# Designing a minibinder against an NTF2 domain

An arginine, long and positively charged, projects from a strand of our target, an NTF2 domain-containing protein from Eurotiomycetidae. The site around it also includes proline-bearing loops and several asparagines. We start with a helical minibinder of 84 residues.

Target sequence: MATRSEDVLTRVSTDAATEFVQSFYPALQSNRAAIASFYSQPTSTILFNGNAVADGNAVQEIFVNQMPPTHYEVQSFDCQVINPTYPTPTTSGVKLPNQTTVKDMSILLVVSGYVRFGESRDLPQRGFSETFMLVPNPTADAPKGKRRREWLIQTQNFRLVV

Starting binder: SSFERDYEFAKNFFNQEFLKNFDPALVEVLVDIFEVLIKELLGDNPELKREAQKIARELRRARSYEEARILARKLIEILEAASQ

Predicted starting complex, target first:
């Protein structure tokens, strides 16, 4: 049974994952100018079928300038809270899991579904699976700025399923 | 037309800087697009259509991006010649 703090983190991560999936794939389809805003600066790793992409701006350039129309159908996603400050048993005074705040966590997100590359109805859908590590956006709660995304892509590994 | 983005993607597929590690799934995406373009743009020229379809079958079996690039360029040349 989850503790109260762990229960909050689970709800926060589930809500974050849901919001991310509901906004990211539509951006890839029909709001490609927004793609770079989903990525942290710096981004650590972005892979598309084993091919490294430098950062979120590079992903956006690929989709805006070179990618054919894409049509995603997300089938499922699962997420897990990752706490980089999780204490070891031997350390006194360290933060316990039930004392972890949202700003200390990352979300491992796995998404699977189908994608079609191209507009023609004759083109097949192809299965895909991808993994994200989402991290908090340090500027999301800026007092006088515009509302910003709360979670950003730090890593991404996309694969077509043959 | 609705095929313009698909055509530009197929034309420039292997000019993309990030494509360094061969993945046959990406080549299959490219071939799927070429097969649609062949059908739509060469329908009035059975000889060119047959030639392009042969090259598309070879492209699907490519074992490297270098091989795929050569075959894709041949397909683009046929499609461009038919558009004159």
């Amino acid at each position: 049974m989850a503790t109260r703090s762990e229960d909050v983190l689970t709800r926060v991560s589930t809500d974050a994952a849901t919001e991310f999936v509901q906004s990211f794939y539509p951006a890839l389809q029909s709001n490609r100018a927004a793609i770079a805003s989903f990525y942290s600066q710096p981004t650590s790793t972005i892979l598309f079928n084993g091919n490294a992409v430098a950062d979120g701006n590079a992903v956006q350039e690929i989709f805006v300038n070179q990618m054919p129309p894409t049509h995603y159908e997300v089938q499922s996603f699962d997420c897990q809270v990752i706490n980089p400050t999780y204490p070891t048993p031997t350390t006194s005074g360290v933060k316990l899991p039930n004392q972890t705040t949202v700003k200390d966590m990352s979300i491992l997100l796995v998404v699977s579904g189908y994608v079609r590359f191209g507009e023609s109805r004759d083109l097949p859908q192809r299965g895909f699976s991808e993994t994200f590590m989402l991290v908090p956006n340090p500027t999301a709660d800026a007092p006088k700025g515009k509302r910003r995304r709360e979670w950003l892509i730090q890593t991404q590994n996309f694969r077509l399923v043959v | 037309s609705s095929f313009e983005r698909d055509y530009e993607f197929a034309k420039n597929f292997f000019n993309q800087e990030f494509l360094k590690n061969f993945d046959p799934a990406l080549v299959e995406v490219l071939v799927d697009i070429f097969e649609v373009l062949i059908k739509e743009l060469l329908g009035d020229n059975p000889e060119l259509k047959r030639e392009a379809q042969k090259i598309a079958r070879e492209l699907r079996r490519a074992r490297s991006y270098e091989e795929a690039r050569i075959l894709a360029r041949k397909l683009i040349e046929i499609l461009e010649a038919a558009s004159q």

All structures and binding outcomes here are computed, not measured. Each candidate adds mutations to the best design so far, initially the starting binder.

## 1. Candidate S2D/N12L

S2D/N12L is predicted to bind about as well as the starting design. Binder position 2, in the opening loop, only grazes the target's Glu119 as either serine or aspartate. On helix 1, Leu12 brushes target Asn65 where Asn12 brushed Gln66. Such marginal contacts probably contribute little.

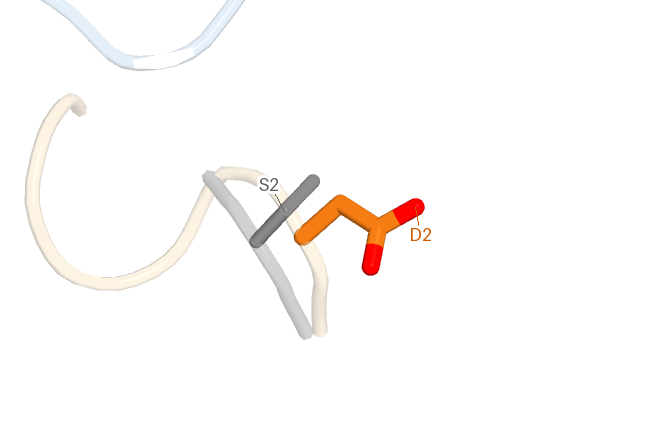
S2D, with no target residue near enough to draw; close-ups show old side chains in gray, new ones in orange and target residues in blue. The close-ups each come from a single predicted structure, whose polar contacts are dashed; the text goes by what most predictions agree on, which may be fewer bonds.

## 2. Candidate R5Q/N21R

Against the best design so far, R5Q/N21R ties on predicted affinity. Gln5 still rests on the target's Pro69 and removes a positive charge near its Arg32. In the binder's loop, Arg21 lies against target Gly50 but lacks Asn21's hydrogen bonds to Gly50 and Asn51. The effects may cancel, or both may be small.

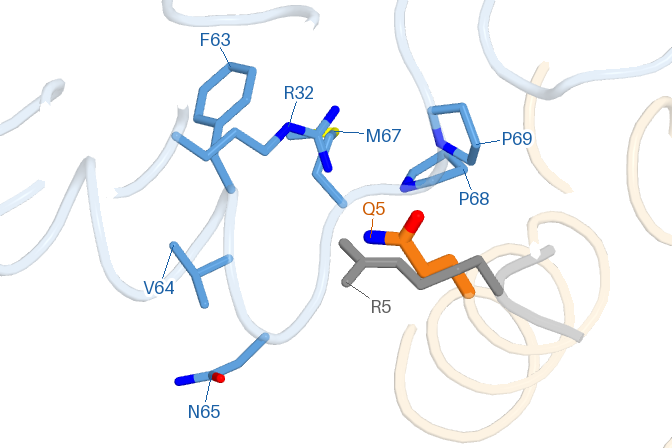
R5Q near target Arg32, Pro68 and Pro69.

## 3. Candidate F18Y

For F18Y, the computed verdict is neutral. Either ring at this loop position packs against the target's Asn51, Val53 and Ile62, and the added hydroxyl finds no evident partner.

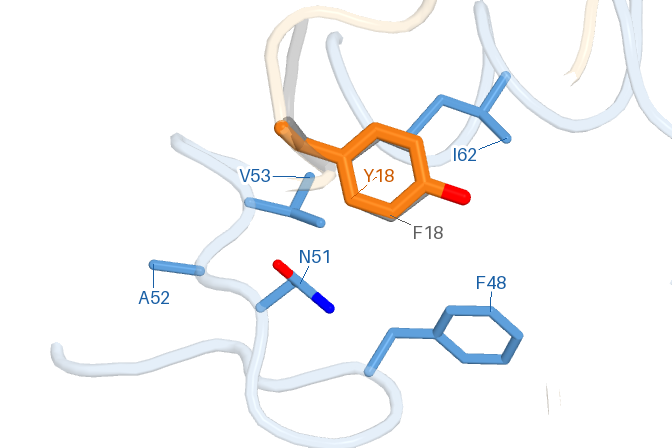
F18Y among target Phe48, Asn51, Val53 and Ile62.

## 4. Candidate Q16A

With Q16A, binding is expected to stay much the same. The binder's loop residue Gln16 both packs against and hydrogen-bonds to target Gln66, which alanine scarcely reaches. That pairing appears dispensable.

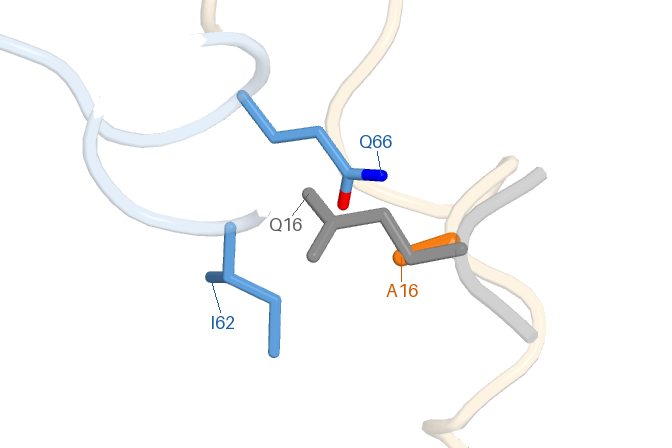
Q16A beside target Ile62 and Gln66.

## 5. Candidate E28K

E28K and the best design so far are predicted to bind about equally. Reversing this charge on helix 2 breaks a salt bridge with the target's Arg126, leaving lysine in only glancing contact. The binder's Asp32 also pairs with that arginine, which may explain the tolerance.

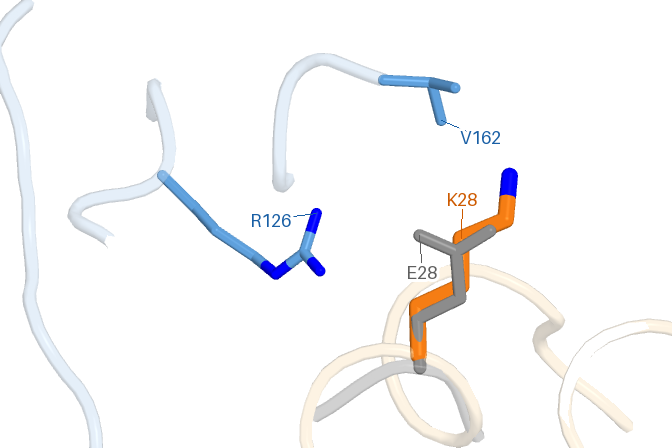
E28K near target Arg126 and Val162.

## 6. Candidate S2E/Q16H

S2E/Q16H draws level with the best design so far in modelled affinity. His16 reproduces glutamine's packing and hydrogen bond with target Gln66. Glu2 brings a negative charge close to target Glu119, with no apparent net cost to the pair.

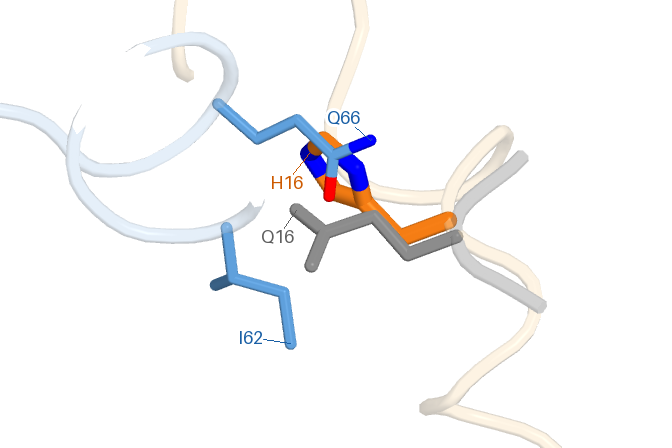
Q16H beside target Ile62 and Gln66.

## 7. Candidate L19F/A25P

The predicted verdict on L19F/A25P is neutral. Binder position 19 skims the target's Asn51 with either side chain. Pro25 sits against target Leu160 as alanine did, and proline is often tolerated this near the start of a helix.

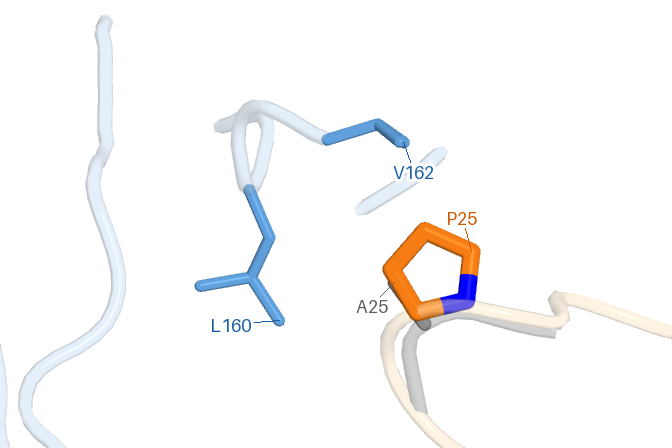
A25P near target Leu160 and Val162.

## 8. Candidate V29T

With V29T, predicted binding deteriorates. Val29, on helix 2, packs against the target's Phe117. Threonine has nearly the same shape but replaces a methyl with a hydroxyl, which is probably costly to bury against an aromatic ring. The variant has no reliable modelled pose, so its contacts cannot confirm this.

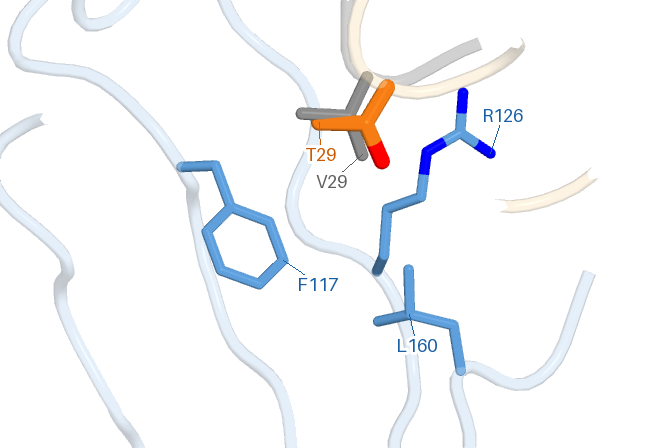
V29T with target Phe117, Arg126 and Leu160.

## 9. Candidate F9I

F9I is predicted to bind more weakly than the best design so far. Phe9, on helix 1, lies against the target's Met67 and Pro68. Isoleucine is also hydrophobic, so the ring's reach and flat face may be what matters. Again, the variant cannot be placed on the target with confidence.

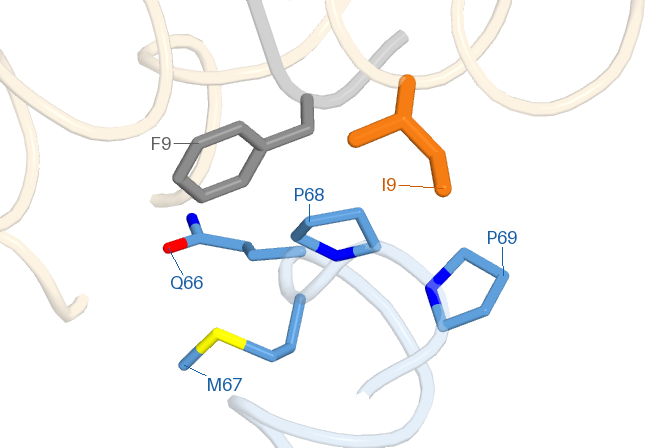
F9I beside target Gln66, Met67, Pro68 and Pro69.

## 10. Candidate L19I

Against the best design so far, L19I ties on computed affinity. Isoleucine, like leucine and phenylalanine, hardly meets target Asn51, and the neighboring binder residue Phe18 shifts its contacts without evident benefit. After ten candidates, we still hold the starting sequence.

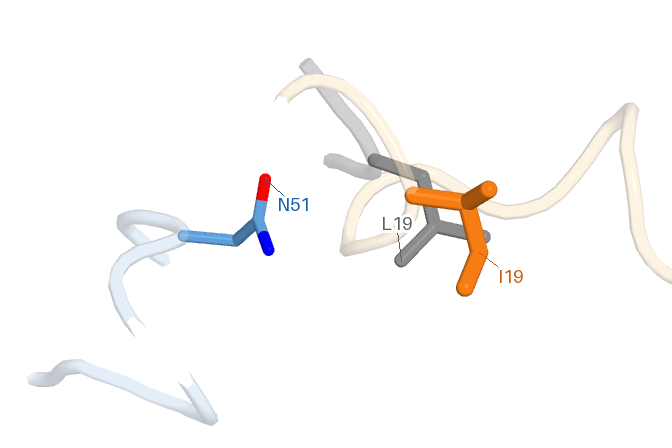
L19I near target Asn51.

## 11. Candidate D6E

For D6E, the predicted verdict is favorable. On helix 1, Glu6 keeps aspartate's hydrogen bond to the backbone of target Glu119 and adds packing against Gly118. The extra methylene may let it settle more comfortably along this loop. However, Asp6 also reached Gly118 in several neutral candidates, so that contact is an incomplete explanation. D6E is carried forward.

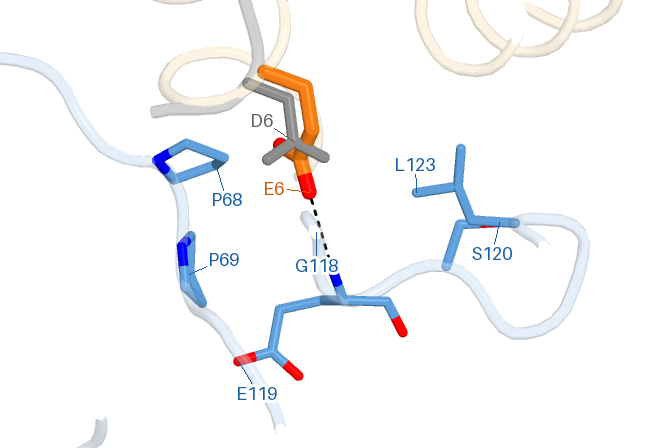
D6E with target Pro68, Gly118, Glu119 and Leu123.

## 12. Candidate F18Y/N21D

With F18Y/N21D, binding is expected to weaken relative to the D6E design. Tyr18 loses contact with target Val53. Asp21 keeps the backbone hydrogen bond to target Asn51 but loses the bond to Gly50, and the binder's Asp23 no longer hydrogen-bonds to target Asn49.

F18Y was neutral earlier, as was the candidate containing Arg21, so a negative charge at 21 is a plausible cause. Neither mutation is isolated in this background.

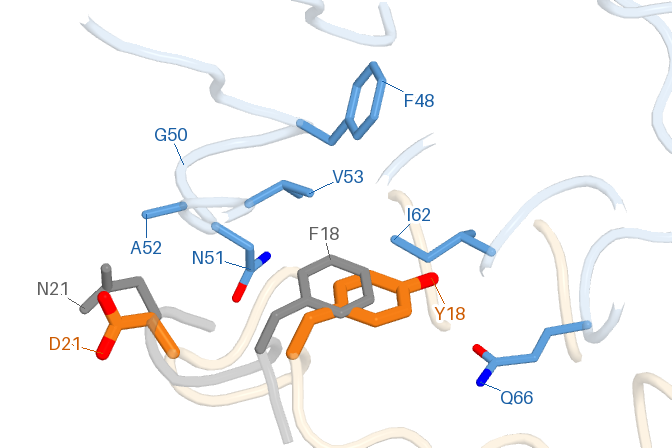
F18Y/N21D with target Gly50, Asn51, Val53 and Ile62.

## 13. Candidate E28D/D32E

E28D/D32E is predicted to bind less tightly than the best design so far. Both positions face the target's Arg126 from helix 2. The shorter Asp28 gives up the salt bridge, while Glu32 retains both its own bridge and its packing on target Pro124. These contacts do not settle which mutation is responsible.

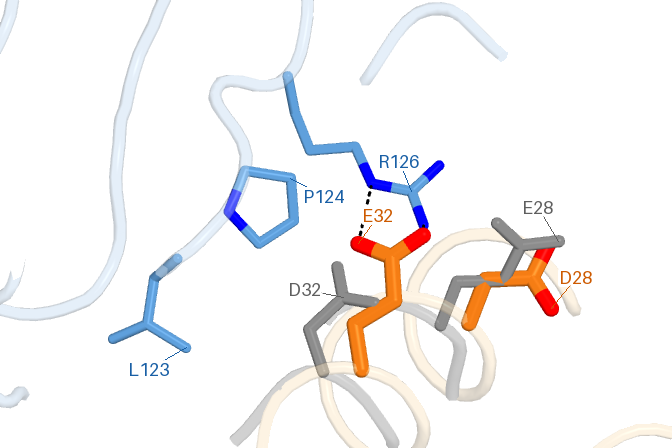
E28D/D32E near target Leu123, Pro124 and Arg126.

## 14. Candidate E28D

Against the best design so far, E28D alone ties on predicted affinity, although it again loses the bridge to target Arg126. The previous decline therefore points to D32E, alone or in combination. Aspartate's shorter reach may suit position 32 better.

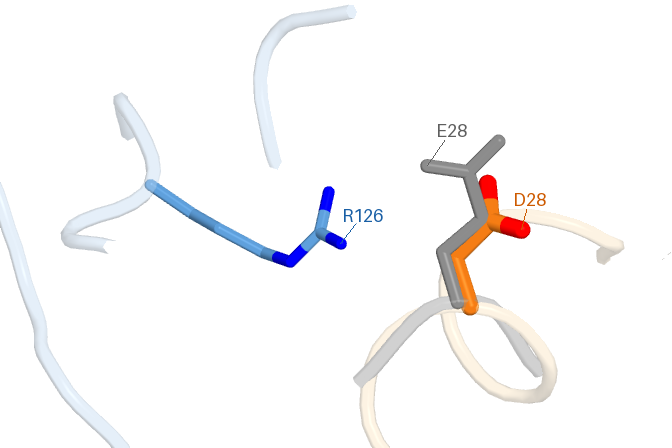
E28D beside target Arg126.

## 15. Candidate E8K/N12Y

For E8K/N12Y, the computed verdict is strongly favorable. Glu8 had no stable partner, whereas Lys8 reaches from helix 1 to hydrogen-bond with the backbone of target Asn65. A lysine amine can donate to a carbonyl, which a charged glutamate cannot. Tyr12, like asparagine, only brushes target Gln66.

Elsewhere, the binder's Phe13 now packs on target Met67, and the binder's Tyr65, on helix 4, hydrogen-bonds to target Asn51. This suggests a better overall seating, though neither mutation can be credited alone. Both are carried forward with D6E.

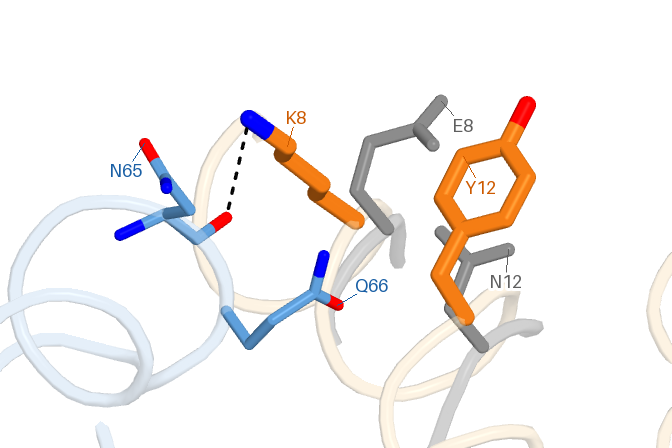
E8K/N12Y beside target Asn65 and Gln66.

## 16. Candidate F3K/E6L

With F3K/E6L, predicted binding deteriorates sharply. Phe3 grazed target Ser120, while Lys3 has no lasting contact. Leu6 packs on the target's Pro68 and Leu123 but loses glutamate's contact with Gly118 and its hydrogen bond to the Glu119 backbone. Binder Phe13 also leaves target Met67. Losing the polar anchor is a likely cause, although F3K may contribute.

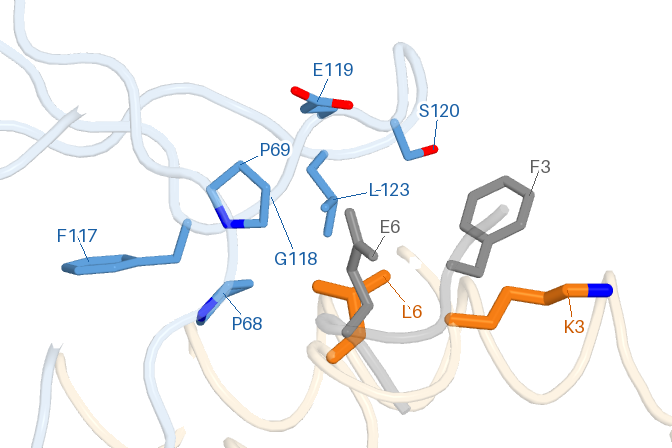
F3K/E6L with target Pro68, Gly118, Glu119, Ser120 and Leu123.

## 17. Candidate Y65H

Y65H is predicted to bind far more weakly than the best design so far. The binder's Tyr65 hydrogen-bonds to target Asn51, whereas the shorter histidine holds no steady contact. The binder's Phe13, Gln16 and Phe18 also lose packing on target Met67, Gln66 and Val53, respectively. Tyrosine may thus support the fit of this whole region.

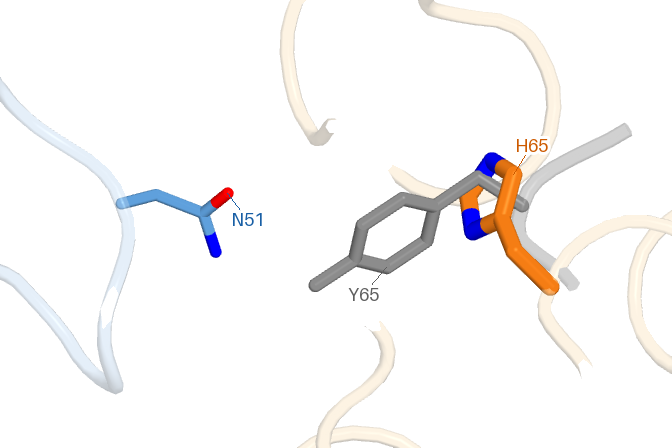
Y65H near target Asn51.

## 18. Candidate E28A

Against the best design so far, E28A ties on predicted affinity. Alanine cannot form the salt bridge with target Arg126, but as with lysine and aspartate here, its absence seems to cost little.

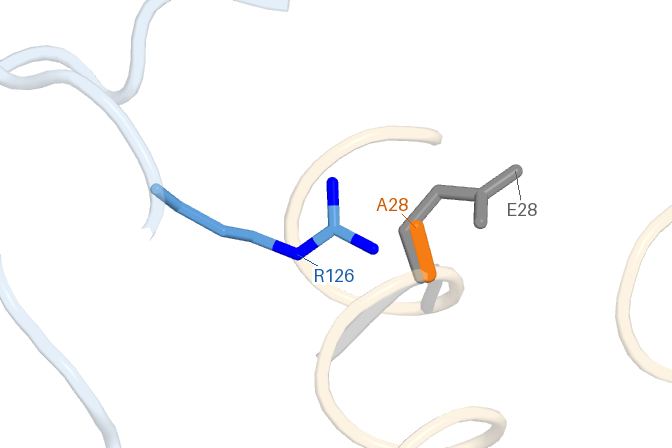
E28A beside target Arg126.

## What this target wants

The best design overall is D6E/E8K/N12Y, predicted to bind far better than the start, with a confidently modelled interface.

Final binder: SSFEREYKFAKYFFNQEFLKNFDPALVEVLVDIFEVLIKELLGDNPELKREAQKIARELRRARSYEEARILARKLIEILEAASQ

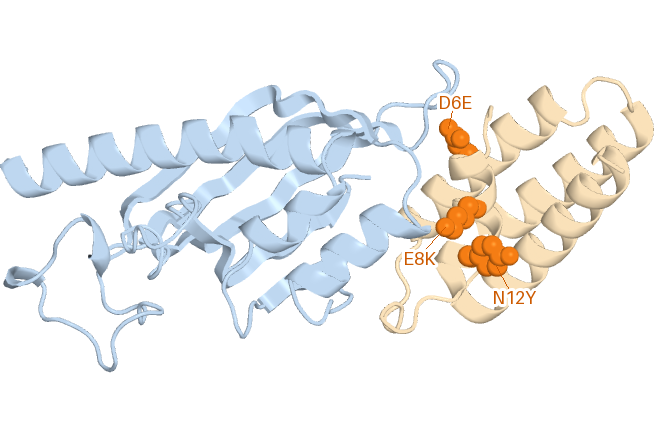
The final complex, with the target pale blue, the binder pale orange and side chains that differ from the start as orange spheres.

The predictions favor nonpolar packing from an aromatic ring at binder position 9, against target Met67 and Pro68, and from valine at 29, against target Phe117. They also favor polar groups with enough reach: Glu6 to the target's Glu119 backbone, Lys8 (tested only with Tyr12) to its Asn65 backbone, and binder Tyr65 to its Asn51. Keep the binder's Phe18 and Asn21 along the target's Asn51 loop, and Asp32 opposite target Arg126.

Binder positions 2, 16, 19 and 28 tolerated the substitutions tried, so a modelled hydrogen bond or salt bridge is not always important. The predictions argue against threonine at 29, isoleucine at 9 and histidine at 65. They also disfavor Leu6, Asp21 and Glu32, though each was tested only alongside another mutation.